Side-chain swaps in a minibinder against a Treponema phasin family protein

The target is a phasin family protein from Treponema: MAIGDKIKRYFDKGVTASKTAFDKGMEASKTAFNKASSAVQDFSDKSVVRIEKHQFETKKEEQLLALGKKVFEKFAGDTASAVRADDADIAPIVAEVKHCDEEIAKREEALAQKPKQD

The starting binder is: SAFERRVYLAFGRTKYQVIMEAEAAGLSYDETLRVLNQRLAQLLAEIARAATPSEYRDLQMLIRRLARIRRRNS

Predicted complex (target, then binder):
């Protein structure tokens, strides 16, 4: 066996082994980057969802406050009471509270979901 | 005031809960009204029982203010 052939064979083995290790490390790094990128995106998306949930909770509280003022005024004197969701006196308030509850529930469900994997 | 807001909010939550529960249970208008009045009376008693002396005075002044407003408007 010529010395040049032996050196070439060692060089080819070393290049092949280094390339395989590099490719495997690159795939692992790409996988880790994709997982990290997905987690960052999921955290950012949930931050918006938390803000929106808080906004609907705040709106719900203001409507319940308005409803409570009407109840307290009624309790203090008048006999007529609107106790149906469709009574004209309270229908807009009840509808808005229902809407806020639905939107809050959507956000709570979104916050409970696991991050999406790519 | 913070106490006044808490009272109004508690009454509003109670009324909303009763409306939703009555709808789900198929209660009549009169049954719903009876349940509401019972729960509001219980809630008022709880608020009064738990109130500090300052909060109890605030509750009394709130009731007097509303009664005075109603006399002027009737």
């Amino acid at each position: 066996m010529a010395i040049g052939d032996k050196i070439k064979r060692y060089f080819d083995k070393g290049v092949t082994a280094s390339k395989t290790a590099f490719d495997k490390g690159m795939e692992a790094s790409k996988t880790a980057f994709n997982k990290a990128s997905s987690a960052v995106q999921d955290f950012s998306d949930k931050s918006v969802v938390r803000i929106e949930k808080h906004q609907f909770e705040t709106k719900k509280e203001e409507q319940l406050l308005a409803l409570g003022k009407k109840v307290f005024e009624k309790f203090a004197g008048d006999t007529a009471s609107a106790v149906r969701a469709d009574d004209a006196d309270i229908a807009p308030i009840v509808a808005e509270v229902k809407h806020c509850d639905e939107e809050i529930a959507k956000r709570e469900e979104a916050l409970a979901q696991k991050p999406k994997q790519d | 005031s913070a106490f006044e807001r808490r009272v109004y909010l508690a009454f509003g939550r109670t009324k909303y809960q009763v409306i939703m529960e009555a709808e789900a249970a198929g209660l009549s208008y009169d049954e719903t009204l009876r349940v509401l009045n019972q729960r509001l009376a219980q809630l008022l008693a709880e608020i009064a029982r738990a109130a500090t002396p300052s909060e109890y005075r605030d509750l009394q002044m709130l009731i007097r203010r509303l009664a005075r407003i109603r006399r002027r408007n009737s």

All structures here are computational predictions, and all outcomes are computed from their interfaces rather than measured.

1. Problem: Leu66, in the binder's third helix, rests against target Phe72 and Glu73. Is Leu66→Ala predicted to be deleterious to binding? Solution: No; it is highly advantageous, and this variant becomes the baseline for comparison. Alanine keeps both contacts, so leucine may simply be too bulky for the helix to sit comfortably. Elsewhere, binder Ile19 shifts to target Val94, binder Lys15 and Leu36 reach target Val83, and binder Arg13 loses its salt bridge to target Glu61.

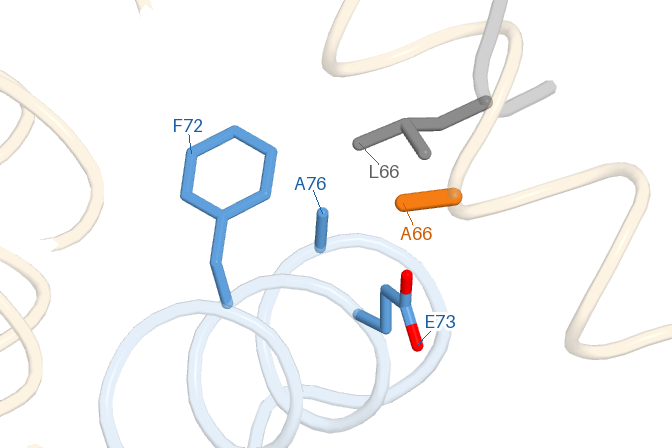
Leu66→Ala is shown with the old side chain in gray, the new one in orange, and target Phe72, Glu73 and Ala76 in blue. These views use one predicted model apiece and draw its polar contacts as dashes; the discussion ignores those that don't recur across predictions.

2. Problem: Binder Val7, in the first helix, touches target Phe72. In the second helix, Tyr29 meets target Arg84, while Leu43 has no consistent partner. Is predicted binding better after Val7→Leu/Tyr29→Asp/Leu43→Ala, or not? Solution: Not better; about unchanged, so the baseline stays. Leu7 still reaches Phe72, Ala43 stays out of contact, and Asp29 only grazes Arg84. Opposite charges placed near each other do not necessarily form a salt bridge.

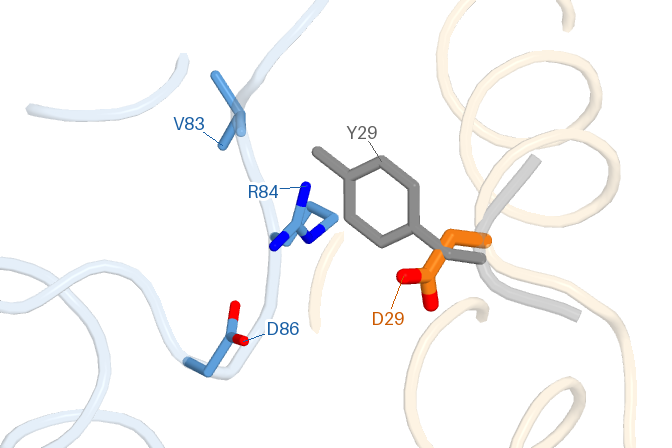
Tyr29→Asp is shown beside target Val83, Arg84 and Asp86.

3. Problem: Binder Leu9, in the first helix, lies against target Glu61, Leu64 and Leu65. Binder Leu33 grazes target Ala80 and Val83, and binder Leu62 touches target Phe72. Assume Leu9→Ala/Leu33→Phe/Leu62→Ile were introduced. Is binding predicted to drop? Solution: Yes, predicted to drop, and the swaps are set aside. Phe33 makes fuller contact and Ile62 keeps Phe72, but Ala9 only brushes Leu65, and binder Arg5 loses its salt bridge to Glu61. Lost packing at position 9 is a plausible cause, though it is not isolated.

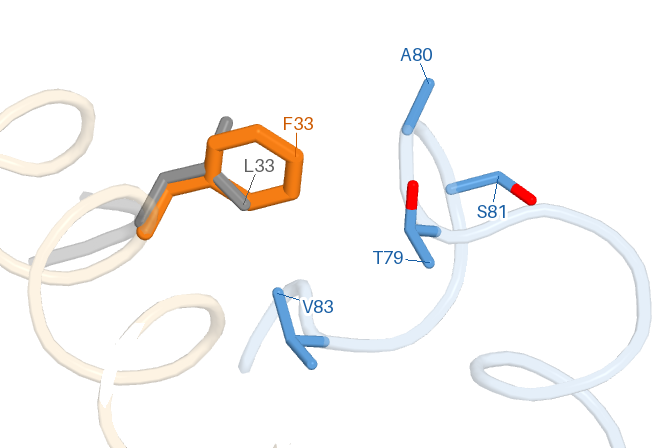
Leu33→Phe is shown with target Thr79, Ala80, Ser81 and Val83.

4. Problem: In the binder's first helix, Lys15 touches target Leu67, Val71 and Val83, while Tyr16 lies on target Leu64, Val97 and Lys98 and hydrogen-bonds to Asp101. Binder Tyr29 meets target Arg84. Pick the word for the predicted binding of Lys15→Ala/Tyr16→Phe/Tyr29→Leu: stronger or weaker? Solution: Neither; about equal, and the baseline holds. Ala15 keeps only Val71, and Leu29 keeps Arg84. Phe16 gives up the hydrogen bond but adds target Val94, suggesting that the ring matters more than its hydroxyl.

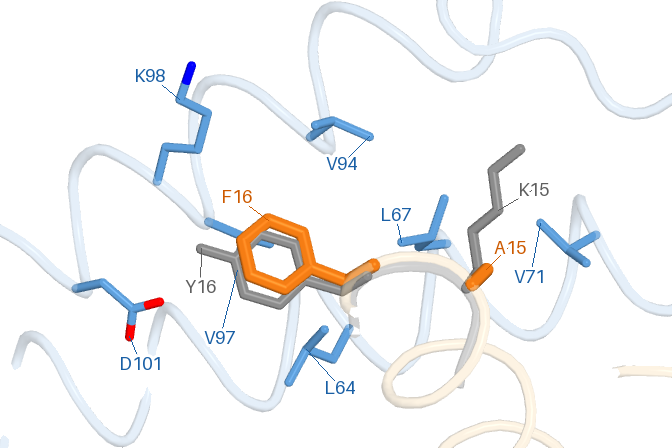
Tyr16→Phe and Lys15→Ala are shown among target Leu64, Val71, Val94, Lys98 and Asp101.

5. Problem: Binder Tyr8, in the first helix, covers target Leu65, Gly68, Lys69 and Phe72. Binder Asn37 brushes target Phe75 and Thr79, and binder Ile69 touches target Glu73. Is Tyr8→His/Asn37→Phe/Ile69→Asn expected to be deleterious to binding? Solution: Yes, severely so, and the baseline stays. The variant cannot be placed reliably on the target, so its contacts are unknown. Histidine may cover the patch poorly, or phenylalanine may crowd its neighbours.

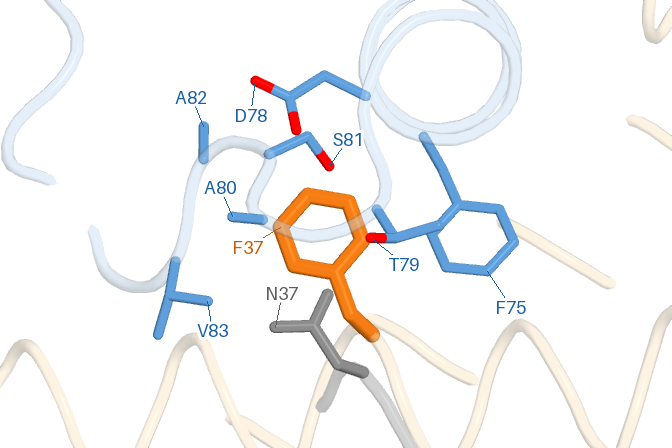
Asn37→Phe is overlaid on the baseline's pose near target Phe75, Thr79 and Val83.

6. Problem: Binder Tyr8 lies over target Gly68 and its neighbours, binder Asn37 skims target Phe75 and Thr79, and binder Ala66 meets target Phe72 and Glu73. Is modelled binding better after Tyr8→Gln/Asn37→Ile/Ala66→Tyr, or not? Solution: Not. It is far worse, and nothing is kept. No trustworthy complex emerges. Losing the ring at 8, losing the amide at 37 and adding bulk at 66 could each contribute.

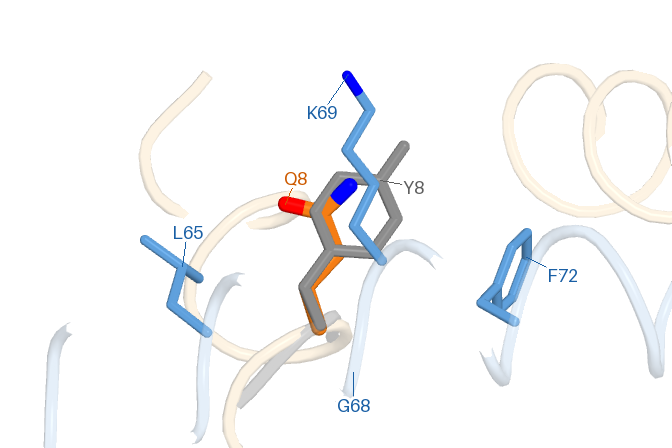
Tyr8→Gln is overlaid on the baseline's pose with target Leu65, Gly68, Lys69 and Phe72.

7. Problem: Binder Val7 and Ala66 both touch target Phe72, and Leu40, in the second helix, sits against target Val71 and Phe75. Assume Val7→Arg/Leu40→Ala/Ala66→Leu were introduced. Is binding predicted to drop? Solution: Yes, predicted to drop steeply, so the baseline stands. The binder's placement becomes uncertain. Restoring Leu66 reverses the favorable swap of trial 1, and a charge at 7 or a cavity at 40 may further disturb this hydrophobic patch.

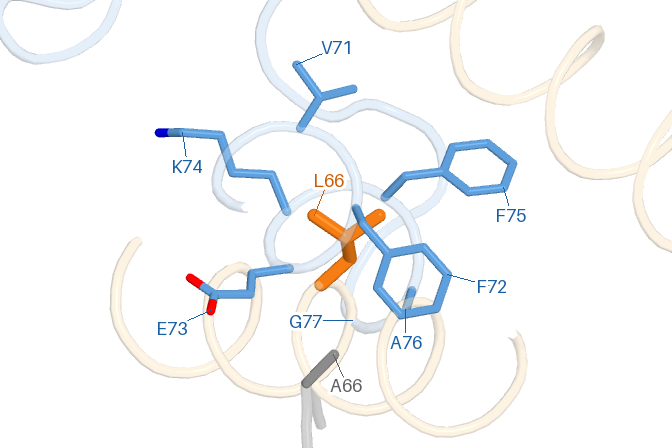
Ala66→Leu is overlaid on the baseline's pose beside target Phe72, Glu73 and Ala76.

8. Problem: Binder Leu9 nestles against target Glu61, Leu64 and Leu65. Pick the word for the Leu9→Glu variant's predicted binding: stronger or weaker? Solution: Much weaker, and the swap is dropped. There is no dependable structure to inspect, but a carboxylate here would probably be partly buried against two leucines and repelled by Glu61. This fits trial 3, which also removes Leu9.

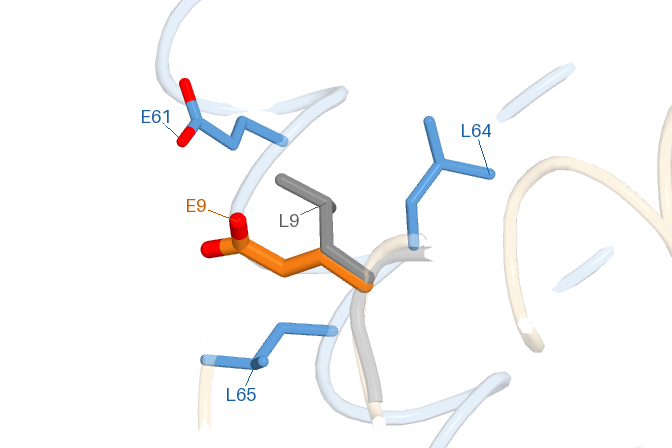
Leu9→Glu is overlaid on the baseline's pose with target Glu61, Leu64 and Leu65.

9. Problem: Binder Phe11, in the first helix, contacts target Gly68, Val71, Phe72 and Phe75. Is Phe11→Ile predicted to be deleterious to binding? Solution: Yes, deleterious, so Phe11 stays. Isoleucine keeps the other partners but misses Phe75, and contacts from binder Val7, Arg13 and Ile19 also slip away. Hydrophobicity alone seems insufficient: this site apparently needs the reach and flat face of a ring.

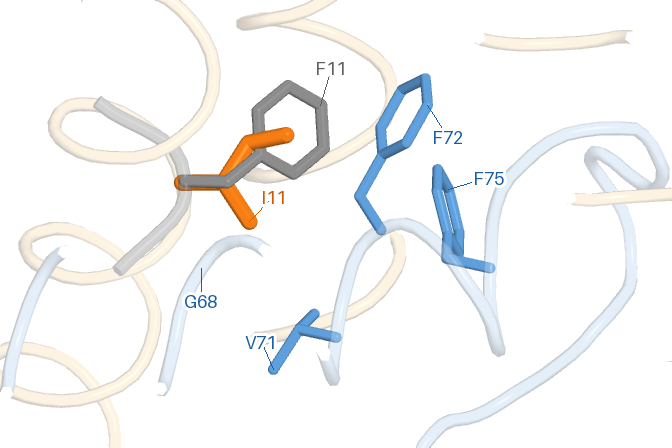
Phe11→Ile is shown among target Gly68, Val71, Phe72 and Phe75.

10. Problem: Binder Tyr29 touches target Arg84. In the third helix, Met61 has no lasting contact and Ile69 meets target Glu73. Is computed binding better after Tyr29→Glu/Met61→Arg/Ile69→Lys, or not? Solution: Not better; essentially unchanged, as is the baseline. Arg61 finds no partner, while Glu29 forms a salt bridge with Arg84 and binder Lys69 forms one with Glu73. Each also nears a like charge, target Asp86 and the target's own Lys69 respectively, which may cancel the benefit.

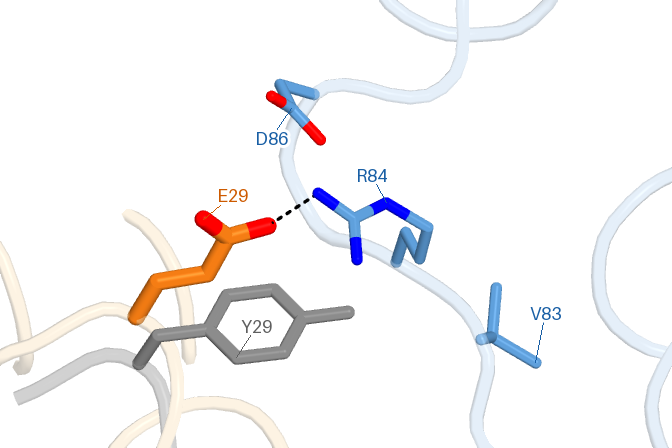
Tyr29→Glu is shown with target Val83, Arg84 and Asp86.

11. Problem: Binder Arg13, in the first helix, touches target Leu64. In the third, Leu59 and Ile69 touch target Phe72 and Glu73 respectively. Assume Arg13→Glu/Leu59→Phe/Ile69→Tyr were introduced. Is binding predicted to drop? Solution: No, predicted to stay level, and the baseline remains. Glu13 only skims Leu64, and the two rings inherit their predecessors' partners, so their extra bulk apparently adds little.

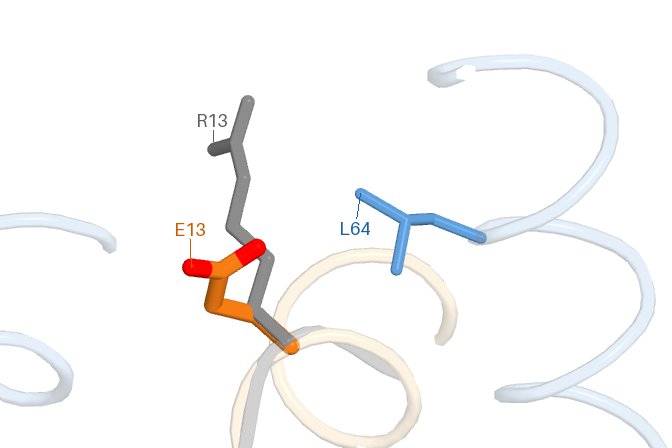
Arg13→Glu is shown beside target Leu64, with the baseline binder overlaid on the new pose.

12. Problem: Binder Phe11 extends from within the first helix to target Gly68, Val71, Phe72 and Phe75. Pick the word for the Phe11→Pro variant's expected binding: stronger or weaker? Solution: Far weaker, and the swap is discarded. No reliable bound arrangement appears. Proline removes the aromatic ring and cannot donate a backbone hydrogen bond, so it probably damages both the packing and the helix.

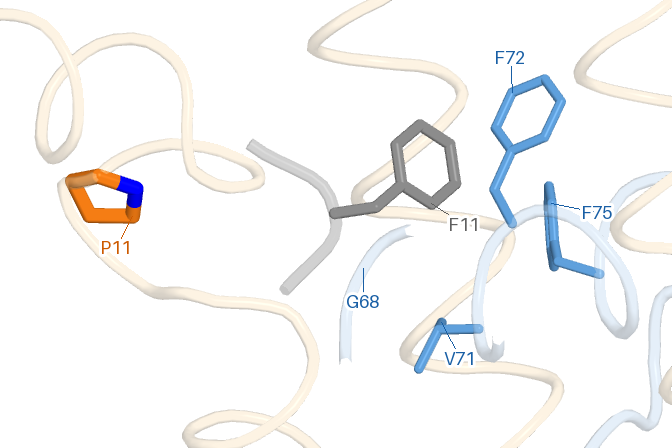
Phe11→Pro is overlaid on the baseline's pose among target Gly68, Val71, Phe72 and Phe75.

13. Problem: Binder Arg70, late in the third helix, touches target Gly77 and forms a salt bridge with target Asp78. Is Arg70→His predicted to be deleterious to binding? Solution: No, it is neutral, and the baseline keeps arginine. Histidine touches both residues and hydrogen-bonds to Asp78, which seems an adequate substitute for the charge pair.

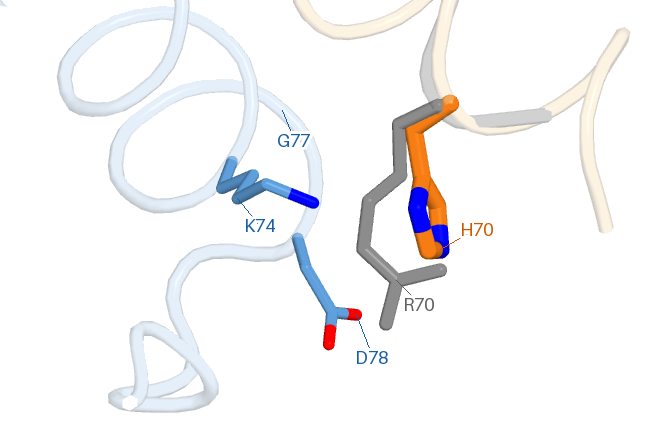
Arg70→His is shown with target Lys74, Gly77 and Asp78.

14. Problem: Binder Asn37, in the second helix, makes only glancing contact with target Phe75 and Thr79. Is predicted binding better after Asn37→Ala, or not? Solution: Not. It is much worse, so Asn37 stays. The complex can no longer be modelled with confidence, and such light contacts do not explain why. Perhaps the amide helps seat the target's loop. Trials 5 and 6 also replace Asn37, so their losses cannot be pinned on binder position 8.

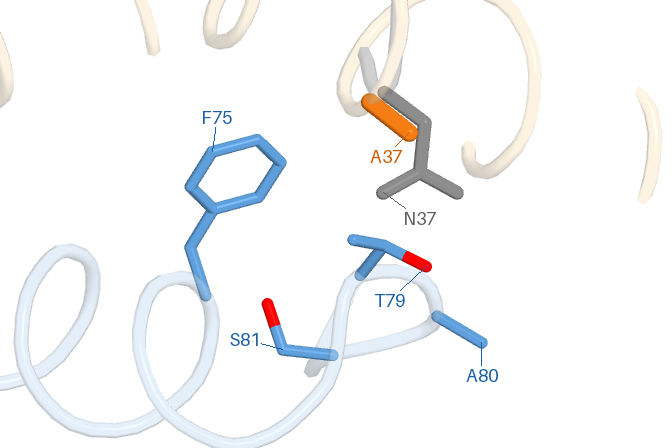
Asn37→Ala is overlaid on the baseline's pose near target Phe75, Thr79, Ala80 and Ser81.

15. Problem: Binder Tyr29, early in the second helix, leans on Arg84 in the target's loop. Assume Tyr29→Gln were introduced. Is binding predicted to drop? Solution: No, predicted to stay level, leaving the baseline in place. Glutamine merely brushes target Arg84 and Asp86, so the tyrosine's packing appears to contribute little.

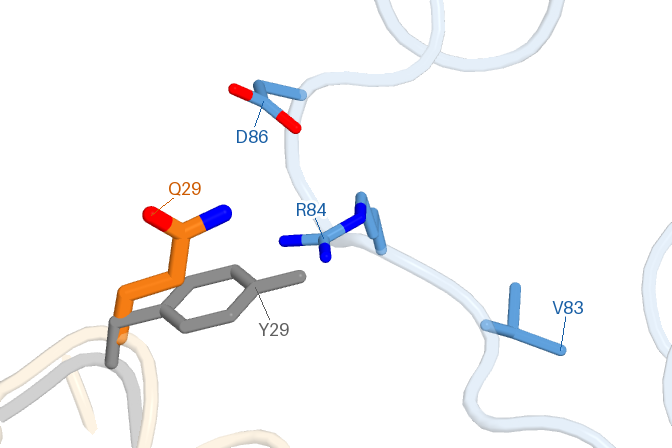
Tyr29→Gln is shown near target Val83, Arg84 and Asp86.

16. Problem: The same binder Tyr29, against target Arg84, now gives way to a branched hydrophobic residue. Pick the word for the Tyr29→Ile variant's modelled binding: stronger or weaker? Solution: Neither; about equal, and the baseline holds. Isoleucine hardly reaches Arg84. Variants with acidic, polar and hydrophobic residues here all fare alike, which suggests a permissive position.

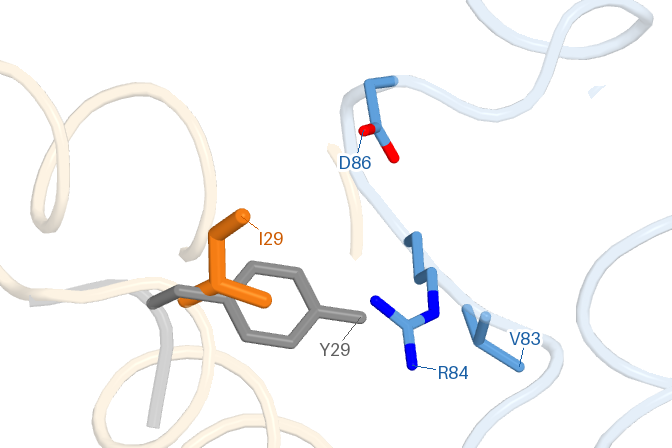
Tyr29→Ile is shown beside target Val83, Arg84 and Asp86.

17. Problem: Binder Lys15 touches target Leu67, Val71 and Val83, and binder Leu33 grazes target Ala80 and Val83. Binder Ala67, in the third helix, has no regular partner. Is Lys15→Ala/Leu33→Ala/Ala67→Lys predicted to be deleterious to binding? Solution: No; it is highly advantageous, and all three swaps join the baseline. Ala15 keeps Val71, Ala33 skims target Val83 and Arg84, and Lys67 reaches target Gly77. Binder Asp30 gains a salt bridge to Arg84, while binder Ile19 and Asn37 meet target Ala85 and Ala82 respectively. Binder Leu9 loses target Glu61, and binder Phe11 loses target Phe75. Smaller side chains may let the target's loop settle closer, but no swap earns sole credit, and Lys15→Ala also appears in the neutral trial 4.

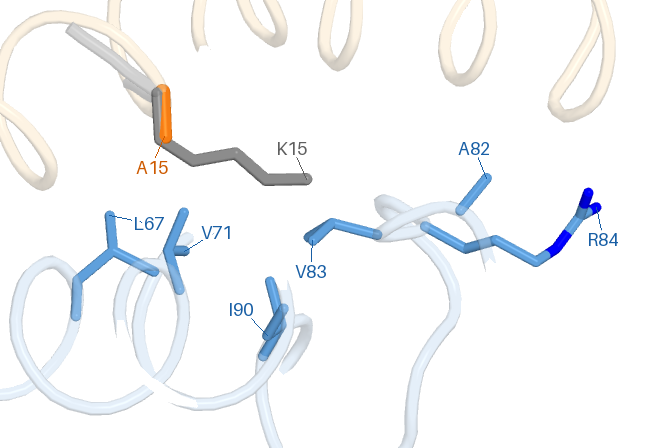
Lys15→Ala is shown with target Leu67, Val71, Ala82, Val83 and Arg84.

The best design carries Lys15→Ala/Leu33→Ala/Leu66→Ala/Ala67→Lys and is predicted to bind far better than the start: SAFERRVYLAFGRTAYQVIMEAEAAGLSYDETARVLNQRLAQLLAEIARAATPSEYRDLQMLIRRAKRIRRRNS

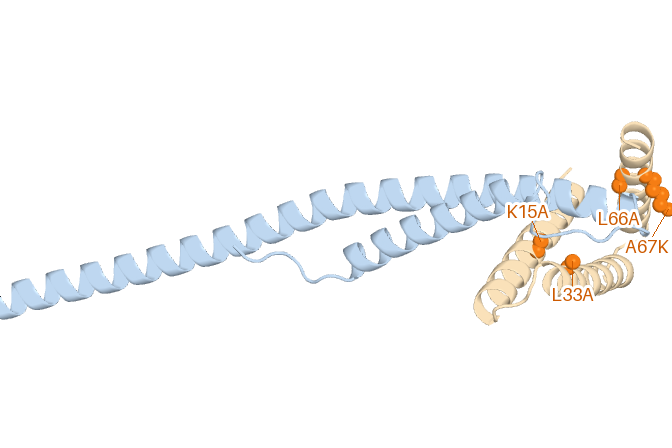
The whole final complex shows the target in pale blue, the binder in pale orange, and side chains that differ from the start as orange spheres.

What does this target want from a binder? The predictions favor hydrophobic cover along the target helix bearing Leu64, Leu65, Gly68, Val71 and Phe72, with leucine at binder position 9 and phenylalanine at 11. Binder Tyr8, Tyr16 and Leu40 extend that cover, though none is tested alone. The predictions also favor a small residue at 66 and asparagine at 37, which in the best design hydrogen-bonds to the backbone of target Val83. Alanines at 15 and 33 with lysine at 67 are favored as a set.

Binder position 29 tolerates variety, and 70 accepts either arginine or histidine opposite target Asp78. The predictions disfavor an acid at 9, isoleucine or proline at 11, loss of the amide at 37 and bulk at 66, and they show no gain from salt bridges that bring like charges together as well.